# Mutating a minibinder against a glyoxalase-like protein

The target was a glyoxalase-like domain-containing protein from the fungal family Plectosphaerellaceae, or possibly one domain of it. Its site comprised a strand open to backbone pairing, an adjacent strand and nearby loops.

Target sequence: MSAPFLDHLVILLPHAALISPPEWLRSAFHLYPGGQHADNRTANTLVLLPDGTYLELIAFLPHVPPDDRASHPWGREPDGHLVDYALSLAAGPASSATPEALFAPIRQRIAADASAPLRYPAPKTGGRTQKDGTEIRWATSFPEAAAPSVPFTRGELPFWCLDRTDRRLRVPYHEPGNVRHPSGAKGVRALDVSVSSREALEVYALIQGVEGRPDEDGWTVWDLAAPEGPPSALRVRVRDGTAAGGKEKIKLTILTERGTEAKRIGGEIAEGVELWIDLEPET

Starting 91-residue binder: MADDDETEAQFEYERDDGRPPPKLKARFDADGRALDAKLSNLDDAEIDAAVRRLRREGRADARRDGDRIVVEFDPDMTEDAVRRLIRDALR

Folding the sequences together gives this model.
Amino acid sequence: MSAPFLDHLVILLPHAALISPPEWLRSAFHLYPGGQHADNRTANTLVLLPDGTYLELIAFLPHVPPDDRASHPWGREPDGHLVDYALSLAAGPASSATPEALFAPIRQRIAADASAPLRYPAPKTGGRTQKDGTEIRWATSFPEAAAPSVPFTRGELPFWCLDRTDRRLRVPYHEPGNVRHPSGAKGVRALDVSVSSREALEVYALIQGVEGRPDEDGWTVWDLAAPEGPPSALRVRVRDGTAAGGKEKIKLTILTERGTEAKRIGGEIAEGVELWIDLEPET
Amino acid sequence: MADDDETEAQFEYERDDGRPPPKLKARFDADGRALDAKLSNLDDAEIDAAVRRLRREGRADARRDGDRIVVEFDPDMTEDAVRRLIRDALR
Repeated sequence: MSAPFLDHLVILLPHAALISPPEWLRSAFHLYPGGQHADNRTANTLVLLPDGTYLELIAFLPHVPPDDRASHPWGREPDGHLVDYALSLAAGPASSATPEALFAPIRQRIAADASAPLRYPAPKTGGRTQKDGTEIRWATSFPEAAAPSVPFTRGELPFWCLDRTDRRLRVPYHEPGNVRHPSGAKGVRALDVSVSSREALEVYALIQGVEGRPDEDGWTVWDLAAPEGPPSALRVRVRDGTAAGGKEKIKLTILTERGTEAKRIGGEIAEGVELWIDLEPET
Repeated sequence: MADDDETEAQFEYERDDGRPPPKLKARFDADGRALDAKLSNLDDAEIDAAVRRLRREGRADARRDGDRIVVEFDPDMTEDAVRRLIRDALR
């Protein structure tokens, strides 16, 4: 059975910051043009990494009515933070299994667990036809609360972005100019996720198909595969109490080239709102 | 995972002029056969041209509905056939 791999991280920005990215973003990353005309509600810019993962910098357009925004999976999230992340699946070279077929057992295991606080619906198909006629196709599944009375927090469990066509058509990380960054960024080192309950944490074992490893700092740890390159550390902990603002559900550490400096980049992204990302060099 | 008899898919058609890409929202039955679709993000001239082309092909019944096109497909249309039919209508 193929292991899930990290597809991308989602950072929700104010629209102004998407259009005029702050200096710390431009100084760290090559910004790859996204679809500033996507679903009439959002536009994005991408950061493609050599390990095949990427960051999606996404913003709601200024004219989107509040009710239309609220219906979007991230529409109730405040701007200026990491709101979510996506996993994906791929069949091995000798397999003809579709990504949906690989996902079904994971989906079924979670649905069969009475204590799980969420479920994944059947993936929704989507796609894009490029100007040259190239078809790019995928399917997505966003988690939903297991029942109306069950609390659900967006971003505590990933969504799924399953490629039906060659992933490199959707994510062109094979082109060297697309993945060369001033910071030396080359992949994801770690993803720290704080969840609201033990039941939410236990879903990660069903996703990964193995038990996590406890560490001395109270995290439960899995290796999270990348499309190409070394795995990142997926670290999950049950959150103590209510976090102020609720914005640090997901913490990202970017892996950078050997010899670069470990540091924190970021700053003000909207009035009274800061966004920070850690960089750690390869050792 | 046979929760629903019908599925929904969304497809975009790339532009190079900065306008929102045409968007097809299509429904399919449990066997993957197309039922109907709505096509949006077109201007008036594009709507008129696409409706004319879709009607000429004879594989779908298309009409204007405000700022959108509503399409009802022949019973045996697959997802691939639908995507190609719409792509050709938008050329």

All structures and outcomes here were computed rather than measured, and real binding may differ.

Initially, binder Gln10, Glu12 and Glu14 paired with the target backbone along Thr125 to Thr129. The binder's second helix formed salt bridges with target Glu135, Arg137 and Arg164. Each binder mutant was made from, and compared with, the best design so far, called the reference.

## 1. Positions 18 and 41

Glycine 18, which had no steady contact, was changed to tyrosine, and asparagine 41, hydrogen-bonded to target Asn40, to histidine. Predicted binding was far weaker, with no reliable placement of the binder. Losing that hydrogen bond or glycine's flexibility may have contributed.

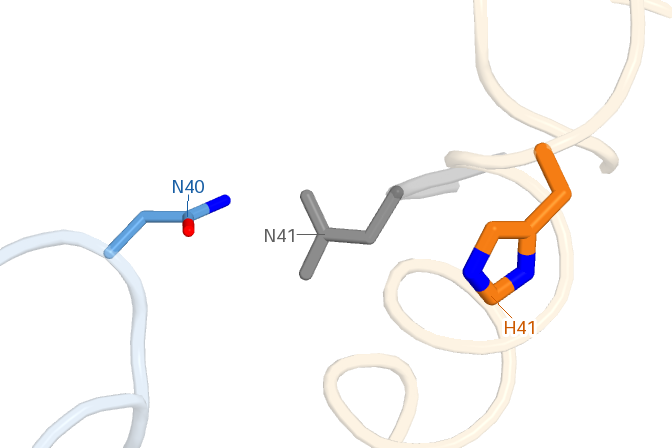
Asparagine 41 (gray) to histidine (orange), overlaid on the earlier pose beside target Asn40 (blue). In every panel, a dashed line is a polar contact in that particular model; the discussion ignores those that don't recur across predictions.

## 2. Positions 11, 22, 25 and 88

This mutant changed phenylalanine 11 to tyrosine, proline 22 and lysine 25 to valine, and aspartate 88 to glutamate. Only Phe11 had steadily touched the target, along Thr125 to Gly127. The mutant came out ahead in the prediction and became the reference.

Tyr11 lay against target Gly126 and Gly127, where the lack of side chains lets a ring approach the backbone. Binder Glu14 gained a salt bridge to target Arg128, while some packing on target Thr125, Thr129 and Lys131 disappeared. No single mutation could be credited.

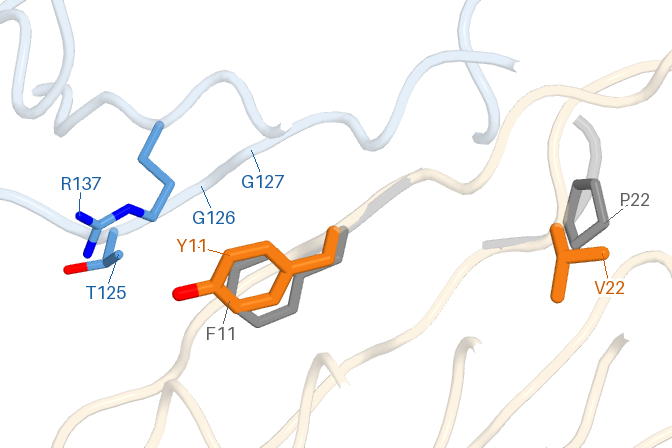
Phenylalanine 11 to tyrosine and proline 22 to valine, with target Thr125 to Gly127 and Arg137.

## 3. Position 23

Lysine 23, resting against target Ala38, became aspartate. The predicted effect was positive, and the mutation was kept. Asp23 still touched Ala38, while binder Glu8 gained a salt bridge to target Lys124 and binder Glu14 again met target Lys131. Added negative charge plausibly suited this lysine- and arginine-rich site.

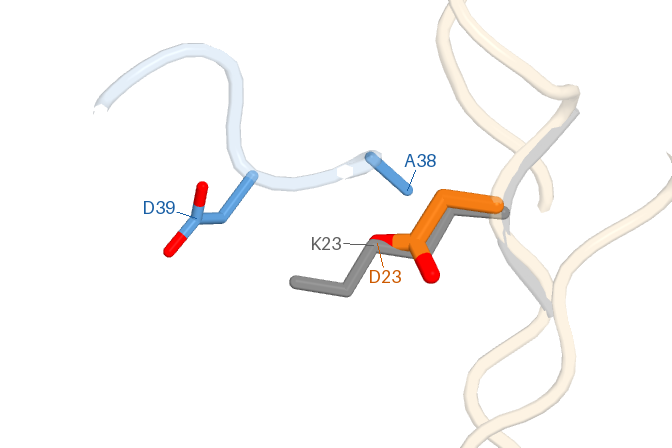
Lysine 23 to aspartate, with target Ala38 and Asp39.

## 4. Position 38

Lysine 38, which lacked any lasting target contact, became arginine. Predicted binding was about the same, and the reference stayed. Arginine preserved the charge and likewise formed no steady contact.

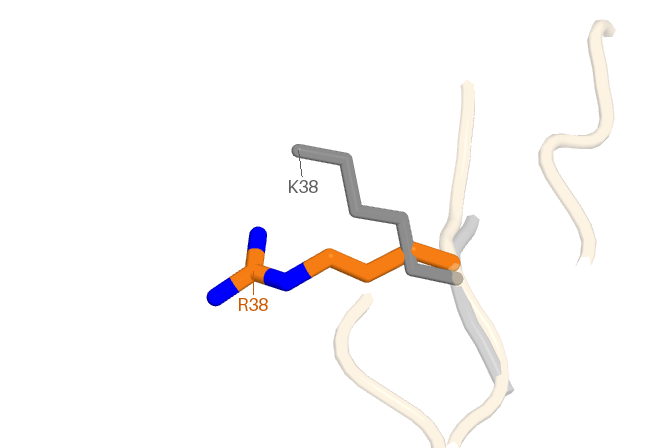
Lysine 38 to arginine, with no target residue near enough to show.

## 5. Position 14

Glutamate 14, which contacted target Arg128 through Lys131, became glutamine. The mutant finished level in silico and was not kept. Gln14 lost the Arg128 salt bridge and the Lys131 contacts but retained backbone pairing with Thr129, suggesting that charge was dispensable here.

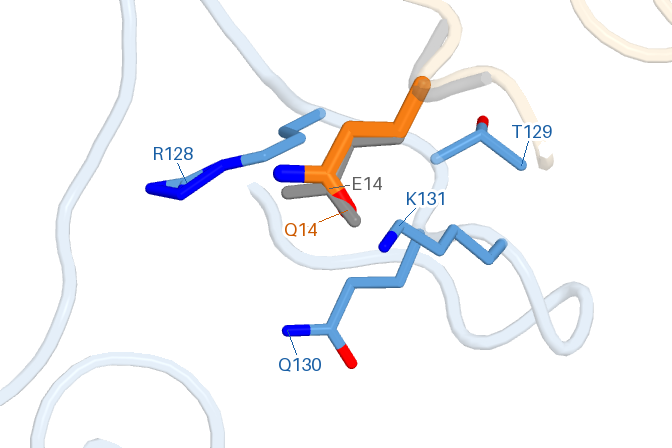
Glutamate 14 to glutamine, with target Arg128 to Lys131.

## 6. Positions 6 and 77

Two loop residues without steady target contacts changed: glutamate 6 to aspartate and methionine 77 to valine. The mutant outperformed the reference in silico and replaced it. Neither new residue engaged the target. Binder Glu14 lost its packing against target Lys131, and binder Asp80 its salt bridge to target Arg137, so the contacts did not explain the gain.

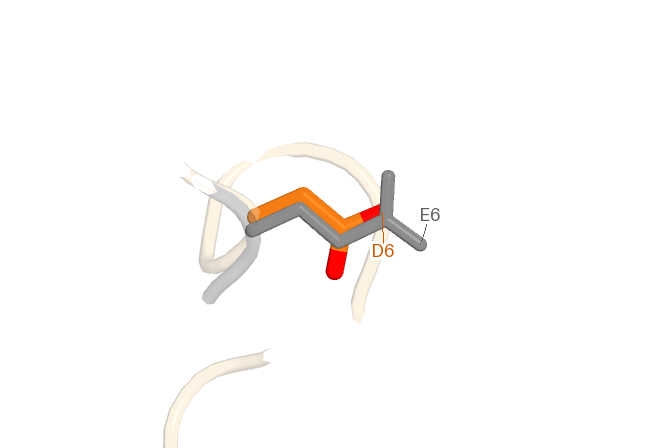
Glutamate 6 to aspartate, with no target residue close enough to draw.

## 7. Position 83

Arginine 83, salt-bridged to target Glu135 but close to the like-charged target Arg137, became tyrosine. The predicted effect was neutral, leaving the reference unchanged. Tyr83 leaned on Arg137, and binder Tyr11 shifted toward target Arg128 and Thr129. Relief from repulsion may have offset the lost salt bridge.

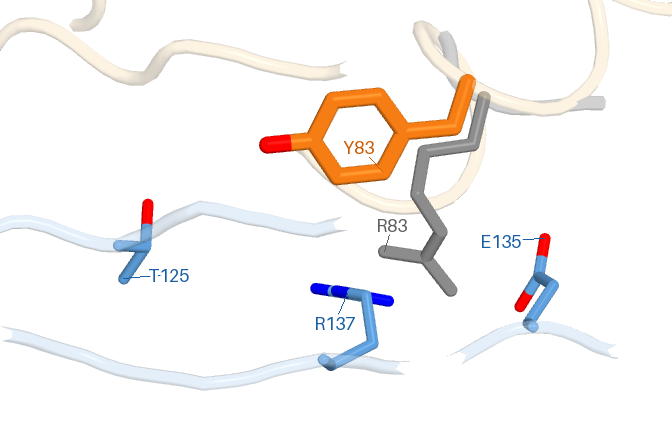
Arginine 83 to tyrosine, with target Thr125, Glu135 and Arg137.

## 8. Positions 11, 15, 41 and 79

Tyrosine 11 and arginine 15 were changed to lysine, asparagine 41 to glutamine, and glutamate 79 to valine. On the target, Tyr11 had covered Thr125 to Gly127, Arg15 had grazed Lys131, Asn41 had hydrogen-bonded to Ala38 and Asn40, and Glu79 had paired with Arg164. The mutant fell far behind in the prediction and had no dependable pose. Several anchors were probably disturbed together.

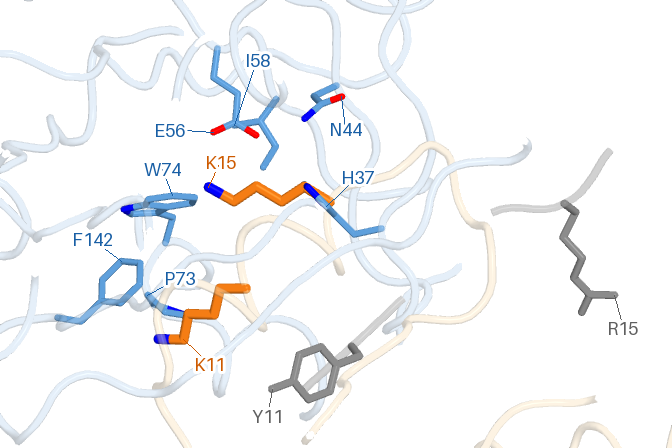
Tyrosine 11 and arginine 15 to lysine, overlaid on the earlier pose, with target residues including His37, Glu56 and Trp74.

## 9. Positions 9, 11, 13 and 21

The mutations were alanine 9 to valine, tyrosine 11 to glutamine, tyrosine 13 to arginine and proline 21 to glutamate. The originals had touched target Thr125, Thr125 to Gly127, Thr129 and Ala38, respectively. The predicted effect was strongly negative, and the binder's placement became uncertain. Removing both rings may have undermined the strand's packing, though no mutation was isolated.

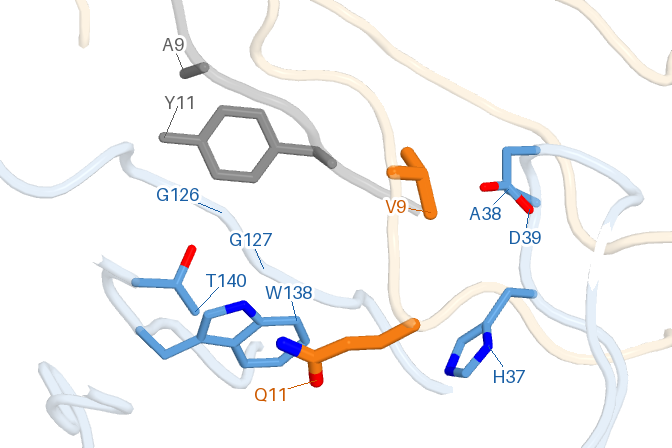
Tyrosine 11 to glutamine and alanine 9 to valine, overlaid on the earlier pose, with target residues including Ala38, Gly126 and Gly127.

## 10. Positions 11 and 41

Tyrosine 11, lying across target Thr125 to Gly127, became arginine, and asparagine 41, bonded to target Ala38 and Asn40, became lysine. The mutant greatly underperformed in silico, yielding no trustworthy complex. Lost contacts or added positive charge near a basic site could each have been responsible.

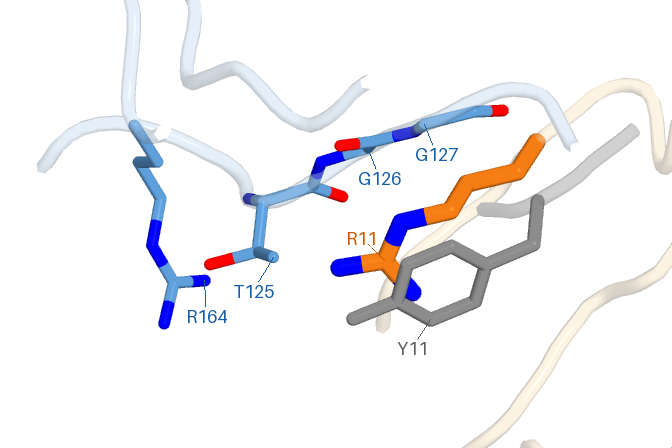
Tyrosine 11 to arginine, overlaid on the earlier pose, with target Thr125 to Gly127 and Arg164.

## 11. Positions 79 and 83

Glutamate 79 was changed to glutamine and arginine 83 to tryptophan. They had formed salt bridges with target Arg164 and Glu135, respectively. Predicted binding was weaker. Both bridges vanished, and the new side chains only brushed the target. Since tyrosine had been tolerated at 83, the cost may have come from neutralizing Glu79 or from tryptophan's bulk.

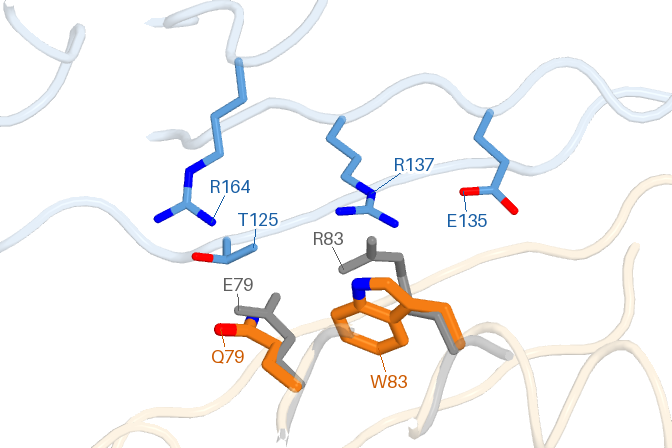
Arginine 83 to tryptophan and glutamate 79 to glutamine, with target Glu135, Arg137 and Arg164.

## 12. Position 12 to isoleucine

Glutamate 12 became isoleucine. Besides pairing with the target strand, it had formed a salt bridge to target Arg128 and a hydrogen bond to the backbone of target Ala38. The mutant came out far behind in the prediction. Ile12 kept the backbone pairing and packed against both residues, which pointed to the lost polar side-chain bonds as the cause.

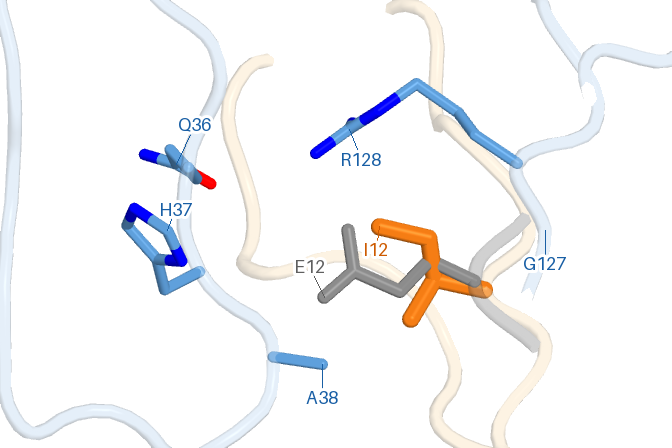
Glutamate 12 to isoleucine, with target Gln36 to Ala38, Gly127 and Arg128.

## 13. Positions 12 and 13

Glutamate 12, the partner of target Ala38 and Arg128, became leucine, and tyrosine 13, against target Thr129, became threonine. Predicted binding was much weaker. Both replacements still packed there, but the glutamate's side-chain bonds were gone, and binder Pro21 left target Ala38. Losing the carboxylate may alone have sufficed.

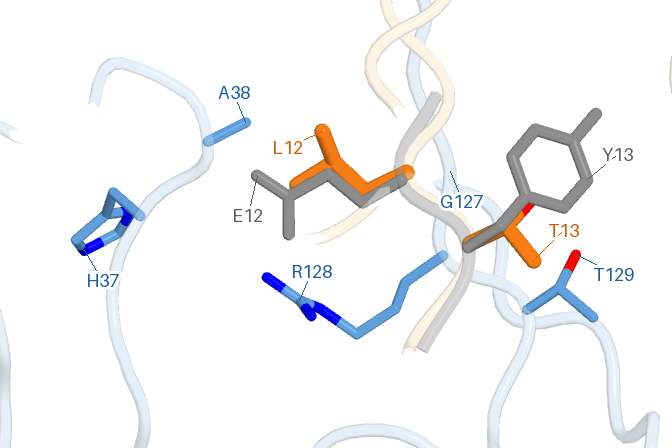
Glutamate 12 to leucine and tyrosine 13 to threonine, with target Ala38, Arg128 and Thr129.

## 14. Position 12 to arginine

Glutamate 12, linking target Ala38 and Arg128, became arginine. The predicted effect was large and negative. Arg12 retained backbone pairing and Ala38 packing but lost the Ala38 hydrogen bond and all contact with Arg128. A long polar side chain apparently could not substitute for an acidic one.

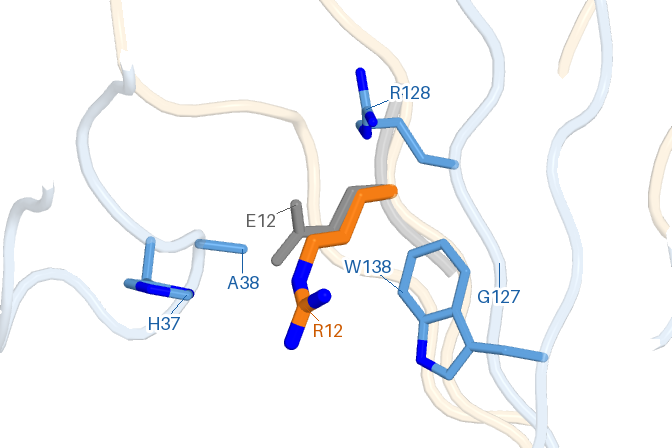
Glutamate 12 to arginine, with target Ala38, Arg128 and Trp138.

## 15. Positions 12, 13, 79 and 87

This mutant changed glutamate 12 to methionine, tyrosine 13 to phenylalanine, glutamate 79 to serine and arginine 87 to glutamine. On the target, the glutamates had paired with Arg128 and Arg164, Tyr13 had touched Thr129, and Arg87 had skimmed Thr129 and Gly133. The mutant underperformed by a wide margin in silico. Met12 reached target Trp138 and Phe13 kept its contact, but both salt bridges were lost. Extra hydrophobic packing seemingly could not compensate.

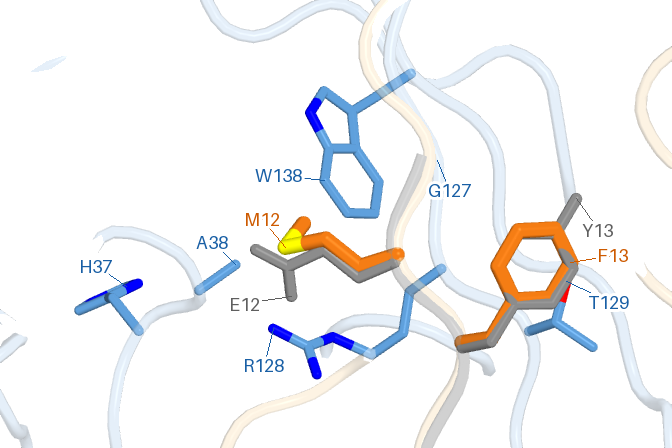
Glutamate 12 to methionine and tyrosine 13 to phenylalanine, with target Ala38, Arg128, Thr129 and Trp138.

## 16. Positions 13, 15, 21 and 79

Tyrosine 13 was changed to leucine, arginine 15 to serine, and proline 21 and glutamate 79 to tyrosine. Their respective target contacts had been Thr129, Lys131 (faintly), Ala38 and Arg164. Predicted binding was far weaker. With no credible pose, lost packing and the missing acid at 79 remained only possible explanations.

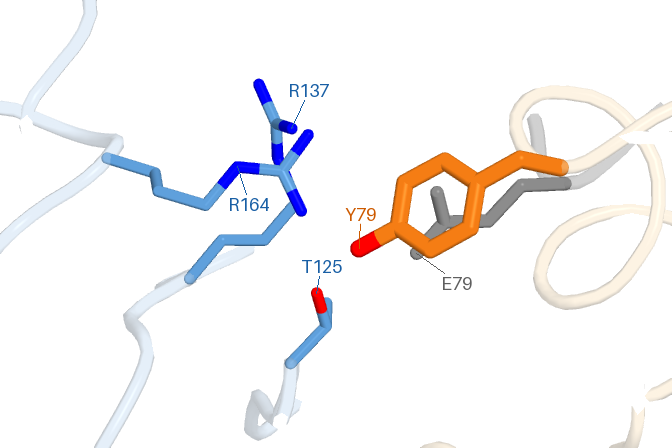
Glutamate 79 to tyrosine, overlaid on the earlier pose, with target Thr125, Arg137 and Arg164.

## What the predictions favored

Mutant 6 was the best overall, far ahead of the start in the prediction. It carried the new residues Asp6, Tyr11, Val22, Asp23, Val25, Val77 and Glu88.

Final sequence: MADDDDTEAQYEYERDDGRPPVDLVARFDADGRALDAKLSNLDDAEIDAAVRRLRREGRADARRDGDRIVVEFDPDVTEDAVRRLIREALR

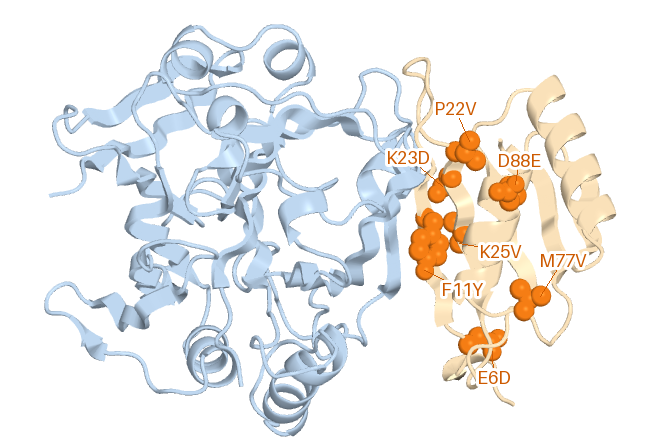
The final complex, with the target pale blue, the binder pale orange and the mutated side chains as orange spheres.

The predictions favored a binder strand paired with target Thr125 to Thr129. The clearest side-chain preference was glutamate at binder position 12, reaching target Arg128 and Ala38. Aspartate was also preferred to lysine at binder position 23.

Evidence from combined mutations more tentatively supported aromatic rings at binder positions 11 and 13, asparagine at 41, and an acid at 79 facing target Arg164. Binder positions 14, 38 and 83 each tolerated a substitution. The predictions argued against hydrophobic or positive replacements for Glu12 and, less certainly, against trading the binder strand's rings for positive charges at this already basic site.